A tryptophan on one of the target's helices, flanked by a tyrosine, marked one end of the binding site. From there the surface ran past a second tryptophan to a patch of mixed acidic and hydrophobic residues. The target was a HEPN AbiU2-like domain-containing protein from Shewanella, and the binder was a helical miniprotein of 63 residues.

Target sequence: MEQFESEFNRARNIFFEVKQLKLTYEQLYSDAGNWQIISEASLEFFRLVHWSFRDSMIMQLCKLTDPKVQGRGKNSHLNLTLEYLLKSDVVEKSGKYQKIIDLYENKITHLRKPLKEFRHKLGAHADYPTMMSSSIVDPLEGEIFALFDAVEEFFILMNSSVFGYCSLKSSSSSNSYRKGASDLLKILNKQRE

Starting binder: MTREEIRETYLKVKKLLDEGKGGKEILEAVADVPPEDVFKMIFVKPNNNDEITIDAIERALKE

Modelled complex:
Amino acid sequence: MEQFESEFNRARNIFFEVKQLKLTYEQLYSDAGNWQIISEASLEFFRLVHWSFRDSMIMQLCKLTDPKVQGRGKNSHLNLTLEYLLKSDVVEKSGKYQKIIDLYENKITHLRKPLKEFRHKLGAHADYPTMMSSSIVDPLEGEIFALFDAVEEFFILMNSSVFGYCSLKSSSSSNSYRKGASDLLKILNKQRE
Amino acid sequence: MTREEIRETYLKVKKLLDEGKGGKEILEAVADVPPEDVFKMIFVKPNNNDEITIDAIERALKE
Repeated sequence: MEQFESEFNRARNIFFEVKQLKLTYEQLYSDAGNWQIISEASLEFFRLVHWSFRDSMIMQLCKLTDPKVQGRGKNSHLNLTLEYLLKSDVVEKSGKYQKIIDLYENKITHLRKPLKEFRHKLGAHADYPTMMSSSIVDPLEGEIFALFDAVEEFFILMNSSVFGYCSLKSSSSSNSYRKGASDLLKILNKQRE
Repeated sequence: MTREEIRETYLKVKKLLDEGKGGKEILEAVADVPPEDVFKMIFVKPNNNDEITIDAIERALKE
């Protein structure tokens, strides 16, 4: 139990980092009221931030949803992922185990596919098949957010089922996020006049 | 937007971005396109193959 809780909390901290990125991204790029502000302030800077935030969200969501064991033969290694957590005895004995399994196997494994394929492109070493592939496309915002929401649901179910807490989407995540980009946007908007 | 309209608009946006133009100038140059759609073209990550970028924009606009 103590080791499982430590592992769970470490994986959850990765998810909270992704949540901070997503909330900041939405403030900057998903609110039409802010498009004029950021494009007038520094178009090229905010283009770079846009790409960087998406790439980071994709990479981190892929890390959380990777197989428990990755690599081949003697180069395989154990990953601290949702699958790793799911296969703990503590979770198997939990009251919502079947819901968690269904979420992972029937939803998360499918939702991660476009992100996994794109990550292969981002992290490619000079692997000829990957570098010569013209079919790998950037994931849609909706595809990134669909996986994010499913991973969030996974942590919520596991938190309630194993620890009896319900508030993973809690104010604690919002508190660590707090103002995000809102103060920056206020400053930039005042300077437009 | 049809794919042909997306291509035409994106190539104008790309040219202006390459010239170092700001967002105000780009929105004025393609004023017949809703700003939301222009914004998605501005922030798409470019590919050396413009057709890949246009594919990404088309998918984003349908979302």

Every structure here was computed, and every statement about binding is a prediction drawn from a modeled interface, not a measurement. Each variant was compared with the parent sequence, meaning the best design up to that point.

The first variant carried F39Q and V44T. On the binder's third helix, F39 had rested against target Y29, W35 and I38, while loop residue V44 only grazed target R47 and W51. The variant was predicted to bind better and became the parent sequence. Q39 stayed against target W35 and hydrogen-bonded to the Y29 backbone, whereas T44 remained peripheral. The glutamine's new bond was the likelier cause, although the substitutions were not separated.

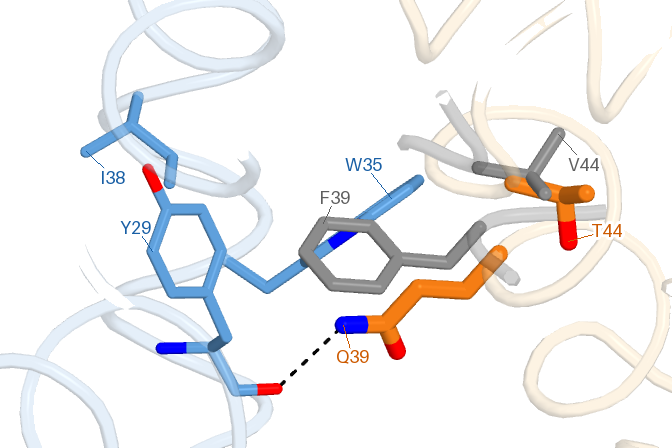
F39Q and V44T near target Y29, W35 and I38, with old side chains gray, new ones orange and target residues blue. Here and below, any dashes link polar atoms that lie close in one sampled model; the text goes by what most predictions agree on, which may be fewer bonds.

Next came Q39V, R59L and E63H. Besides Q39, this replaced R59 on the fourth helix, which touched target V137 and L140, bonded to the D138 backbone and formed a salt bridge with E143. Terminal E63 had contacted target L140 and the G142 backbone. This variant ranked far lower. V39 kept target W35 and H63 kept L140, but L59 scarcely reached the surface. The polar bonds at all three positions were gone, which probably explained the drop.

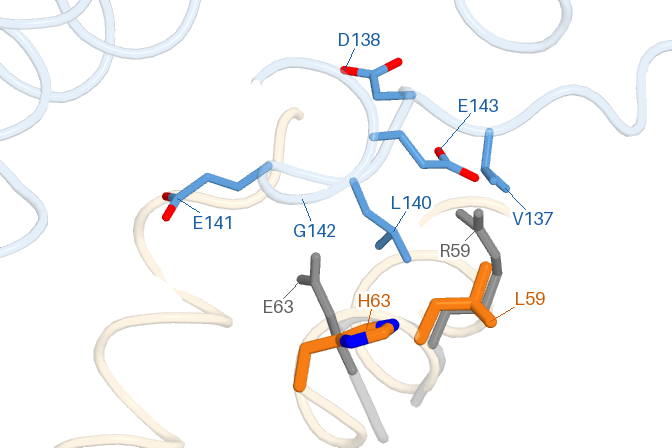
R59L and E63H beside target V137, D138, L140, G142 and E143.

F43H changed a central residue of the binder's third helix, whose ring lay among target Y29, W35, L43, R47 and H50. The result was a poorer predicted binder. Histidine hydrogen-bonded to target W35 but lost L43, and binder L17 came away from the target too. A smaller, more polar ring seemed to fill this pocket less well.

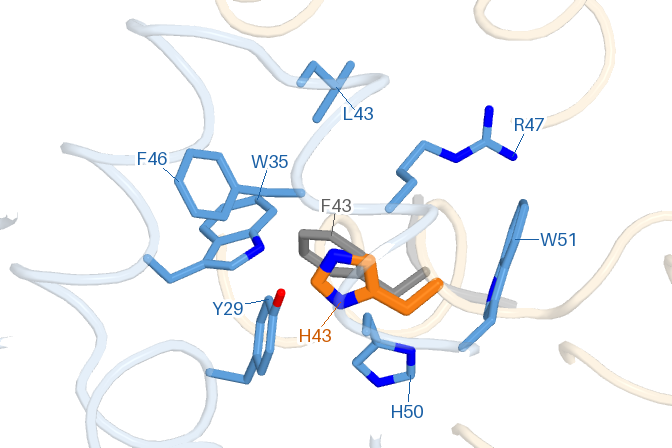
F43H among target Y29, W35, L43, R47 and H50.

L27I, Q39A and R59D were made together. L27, on the second helix, had touched target W35, while Q39 bonded to the target's Y29 backbone and R59 paired with its E143. Predicted binding was much worse. I27 additionally reached target Q36 and E40, but A39 hardly met the target and D59 retained only L140. Aspartate near the target's acidic D138 and E143 was plausibly repelled, though the lost glutamine could also have mattered.

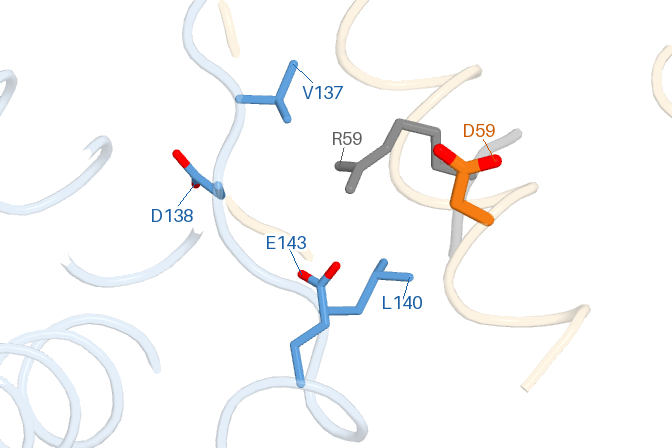
R59D with target V137, D138, L140 and E143.

Another variant paired L17Y with Q39T. On the first helix, L17 had leaned on target L43 and R47, and Q39 had spanned target Y29 and W35. The pair ranked lower. Y17 exchanged target L43 for E44, and T39 touched W35 without bonding to Y29. Threonine is polar, but was probably too short to stand in for glutamine.

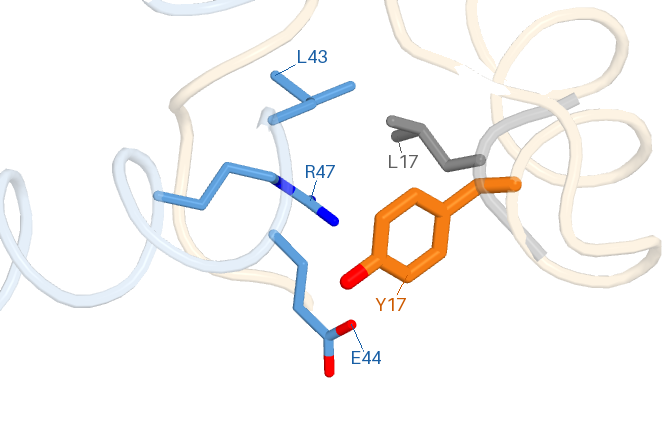
L17Y beside target L43, E44 and R47.

L27V and P46I altered contacts with both target tryptophans, since L27 lay against W35 and loop residue P46 against W51. This was a far poorer predicted binder. It could not be placed reliably on the target, so there were no new contacts to interpret. Losing proline's rigidity may have loosened the loop, but that was conjecture.

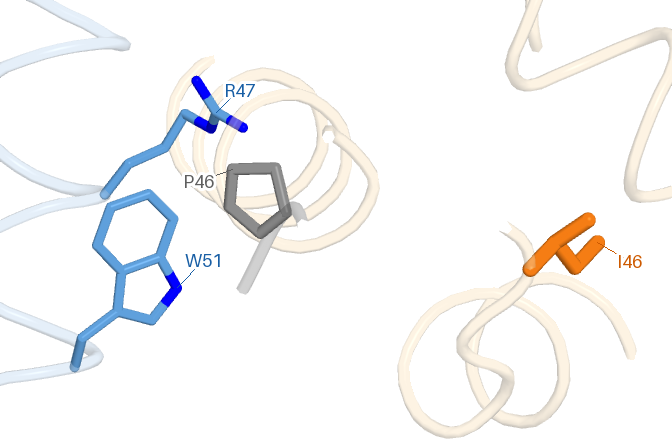
P46I near target R47 and W51, with the variant laid onto the earlier design's pose.

L17F, F43Y and A60E followed. L17 had contacted target L43 and R47, F43 occupied the central pocket, and A60 on the fourth helix just brushed target L140. The ranking was essentially unchanged, and the parent sequence was retained. F17 added target E44, Y43 hydrogen-bonded to target S39, and E60 formed a salt bridge with target R54 and a bond to the E141 backbone. Losses elsewhere, including binder I42's packing against target W35 and R47, may have canceled these gains.

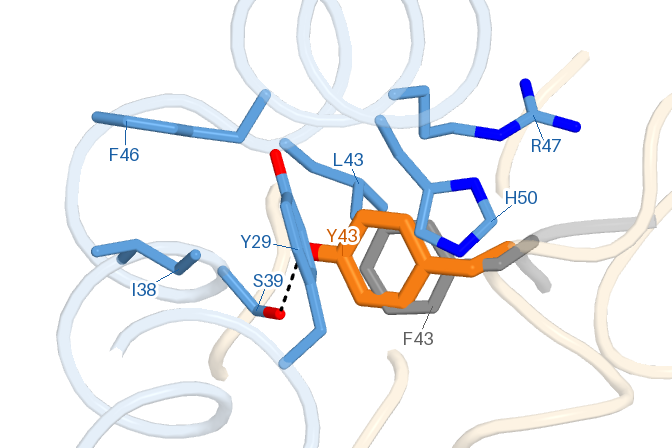
F43Y among target Y29, S39, L43, F46, R47 and H50.

F43Y was then made alone, adding a hydroxyl to the ring that sat among target Y29, W35, L43, R47 and H50. It ranked higher and was carried forward. Tyrosine gave up target W35 and L43 but gained F46 and the hydrogen bond to S39, so a large ring with a polar tip apparently suited the pocket. By implication, L17F and A60E together had offset its benefit.

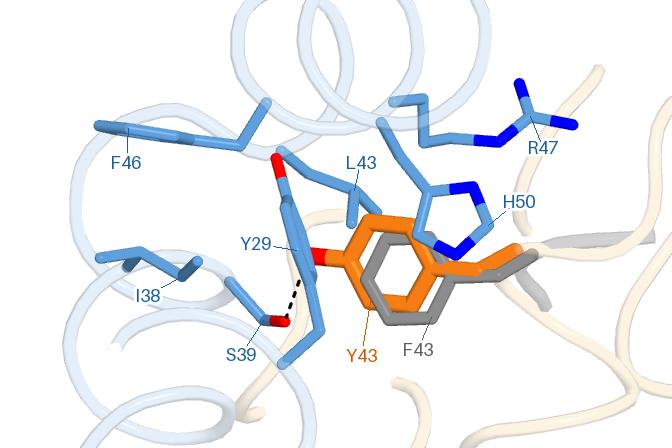
F43Y with target Y29, I38, S39, F46, R47 and H50.

G22L and K45I changed two binder loops. G22 had been at the fringe of target S39 and L43, and K45 lay along target W51. The variant was predicted to bind worse. L22 found no lasting partner, while I45 still touched W51. Removing a flexible glycine, or a positive charge near target D55 and D138, could have been responsible.

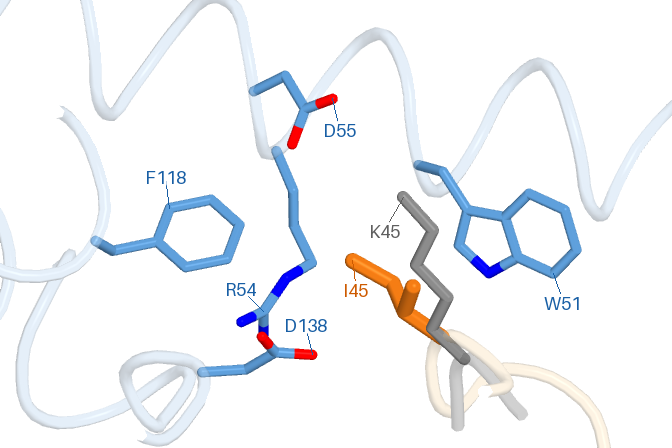
K45I near target W51, R54, D55, F118 and D138.

Q39Y put an aromatic ring where glutamine had touched target W35 and bonded to the Y29 backbone. It ranked far lower. Tyrosine contacted target W35, Q36 and S39 and bonded to the Q36 backbone instead, while binder L27 lost W35. This single substitution suggested that glutamine's particular fit mattered, and that a hydrogen bond to another partner was no replacement.

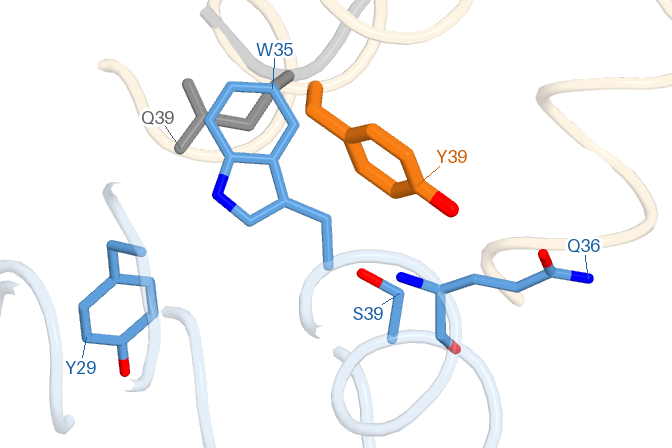
Q39Y beside target Y29, W35, Q36 and S39.

Y43L and P46Y replaced the pocket tyrosine, which bonded to target S39, and the proline resting on target W51. Predicted binding became much worse. No trustworthy pose emerged, so contacts could not explain the result. Both this variant and the earlier one that could not be placed had lost P46, hinting at a structural role, but each also carried another substitution.

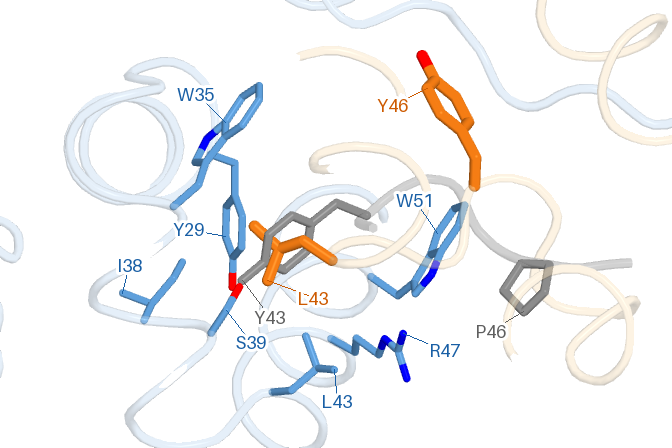
Y43L and P46Y with target Y29, W35, S39, R47 and W51.

G23Y, K40Y and Y43G came as a set. G23, on the second helix, had shared a backbone hydrogen bond with target S39, K40 had no regular partner, and Y43 nestled among target Y29, F46, R47 and H50. The set made a far poorer predicted binder. Y23 reached target W35, Q36 and S39, Y40 stayed unengaged, and G43 offered only backbone bonds. Emptying the central pocket was the most likely cost.

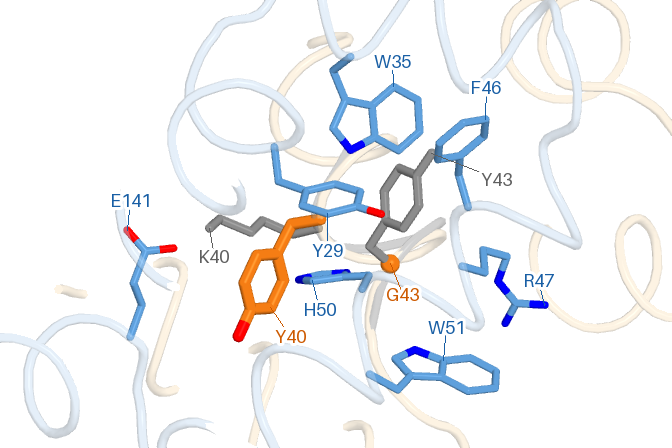
Y43G and K40Y with target Y29, W35, F46, R47, H50 and W51.

G23V, Y43F and K45R replaced the glycine and tyrosine that each bonded to target S39, along with the lysine on target W51. This combination was predicted to bind better and became the parent sequence. V23 fitted against target W35, S39 and E40, and F43 regained W35. R45 kept target W51 while forming salt bridges with D55 and D138, and binder Q39 added a hydrogen bond to W35. Because tyrosine had earlier outranked phenylalanine, the valine or arginine probably supplied the gain, though neither was tested alone.

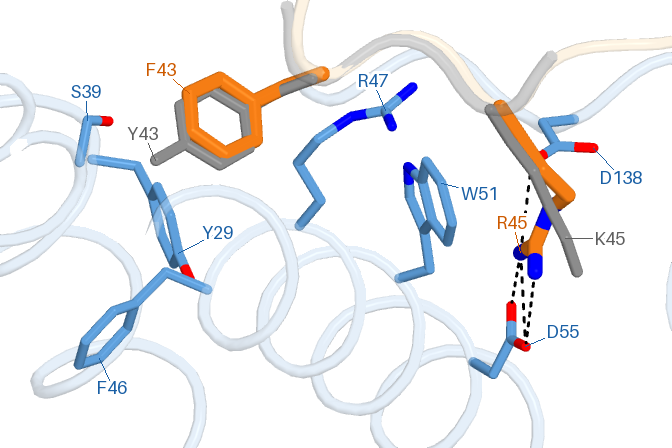
Y43F and K45R with target Y29, S39, R47, W51, D55 and D138.

V23H, K24S and I26V all fell on the second helix. V23 had touched target W35, S39 and E40, K24 lay against E40, and I26 skimmed L43. The variant ranked lower. H23 added target Q36 and a hydrogen bond to S39, but S24 and V26 made no sustained contact, and binder L17 lost target R47. The shorter side chains may have surrendered more than histidine added.

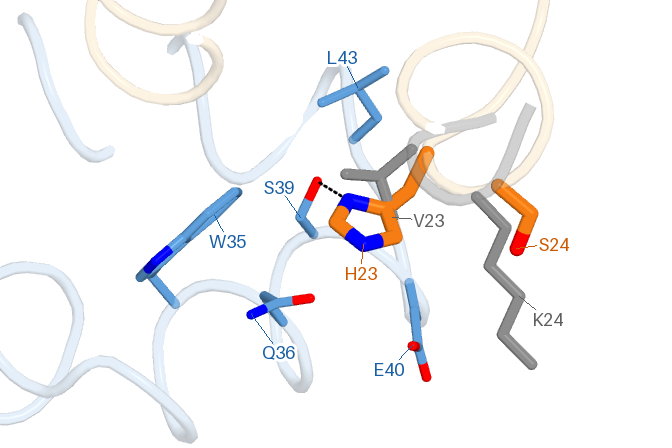
V23H and K24S beside target W35, Q36, S39, E40 and L43.

E63L changed only the binder's terminal residue, which had touched target L140 and hydrogen-bonded to the G142 backbone. The result was a poorer predicted binder. Leucine did not settle on the target, even on hydrophobic L140, suggesting that the polar bond had held the chain end in place.

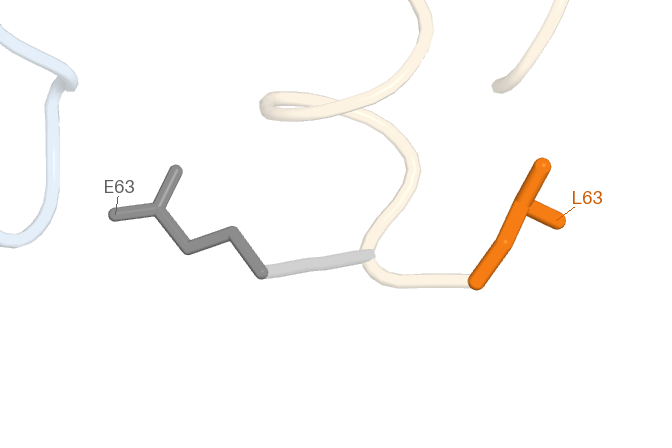
E63L, with the old binder laid onto the new pose and no target residue close enough to be drawn.

L17R, L27F and E63Q were combined. L17 had rested on target L43 and R47, L27 on W35, and E63 on L140 and the G142 backbone. Together they ranked far lower. R17 formed a salt bridge with target E44 but sat near the positive R47. F27 touched target W35 and Q36, while binder V23 lost W35 and Q39 lost its hydrogen bond to that residue. Q63 preserved the terminal contacts, so repulsion at R17 or crowding around the tryptophan seemed the likelier cause.

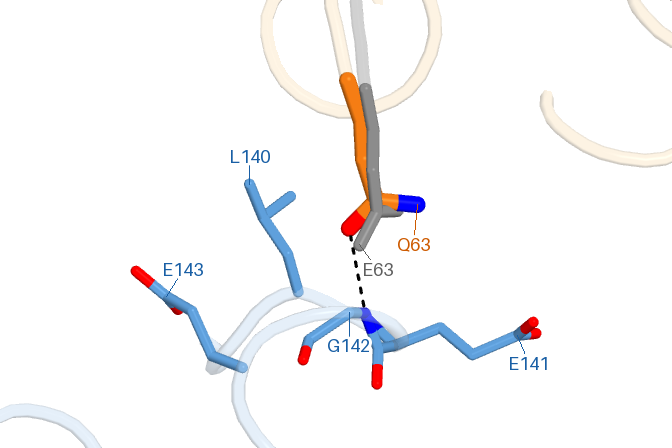
E63Q near target L140, E141, G142 and E143.

Q39F and A60K replaced the glutamine bonded to target Y29 and W35 and the alanine at the edge of target L140. The variant was predicted to bind much worse. F39 touched target W35 and Q36 without hydrogen bonds, binder V23 and F43 both lost W35, and K60 only grazed target H50 and L140. As with Q39Y, a bulky ring appeared to disturb the fit around the tryptophan, although the lysine could have contributed.

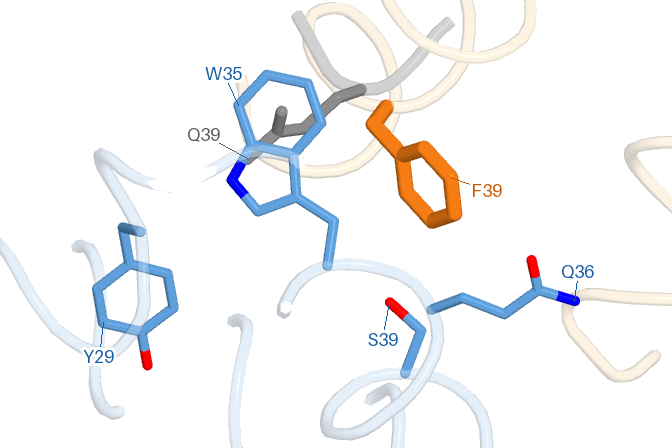
Q39F beside target Y29, W35, Q36 and S39.

The best design overall was the one produced by G23V, Y43F and K45R. It differed from the start by G23V, F39Q, V44T and K45R, ranked far higher than the starting binder, and had a confidently predicted interface.

Final binder: MTREEIRETYLKVKKLLDEGKGVKEILEAVADVPPEDVQKMIFTRPNNNDEITIDAIERALKE

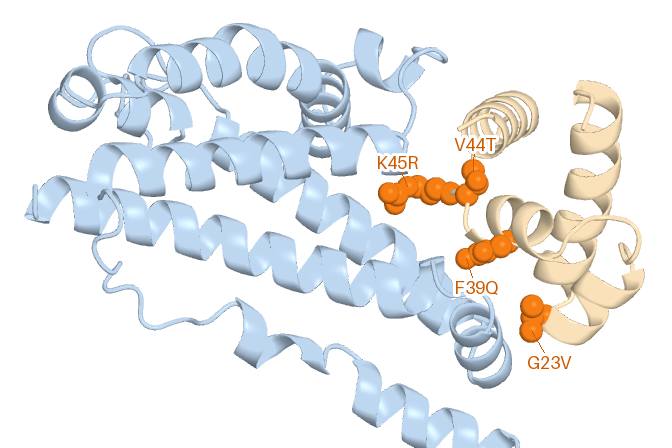
The whole final complex, with the target pale blue, the binder pale orange and side chains that differ from the start as orange spheres.

The predictions favored a binder that surrounded target W35 with moderately sized side chains: valine at 23, leucine at 27 and, most clearly, glutamine at 39, which also reached the target's Y29 backbone. Binder position 43 called for a large aromatic ring, either phenylalanine or tyrosine, and leucine at 17 suited target L43 and R47. Around target W51, the preferred design kept proline at 46 and placed arginine at 45 within reach of target D55 and D138. At the far end, binder R59 paired with target E143, and a polar residue at 63 held the target's G142 backbone. Single substitutions argued against tyrosine at 39, histidine at 43 and leucine at 63. With less certainty, the combined variants also disfavored short side chains or phenylalanine at 39, removing the ring at 43, replacing P46, losing the positive charge at 45 or 59, and putting a positive charge at 17 beside target R47.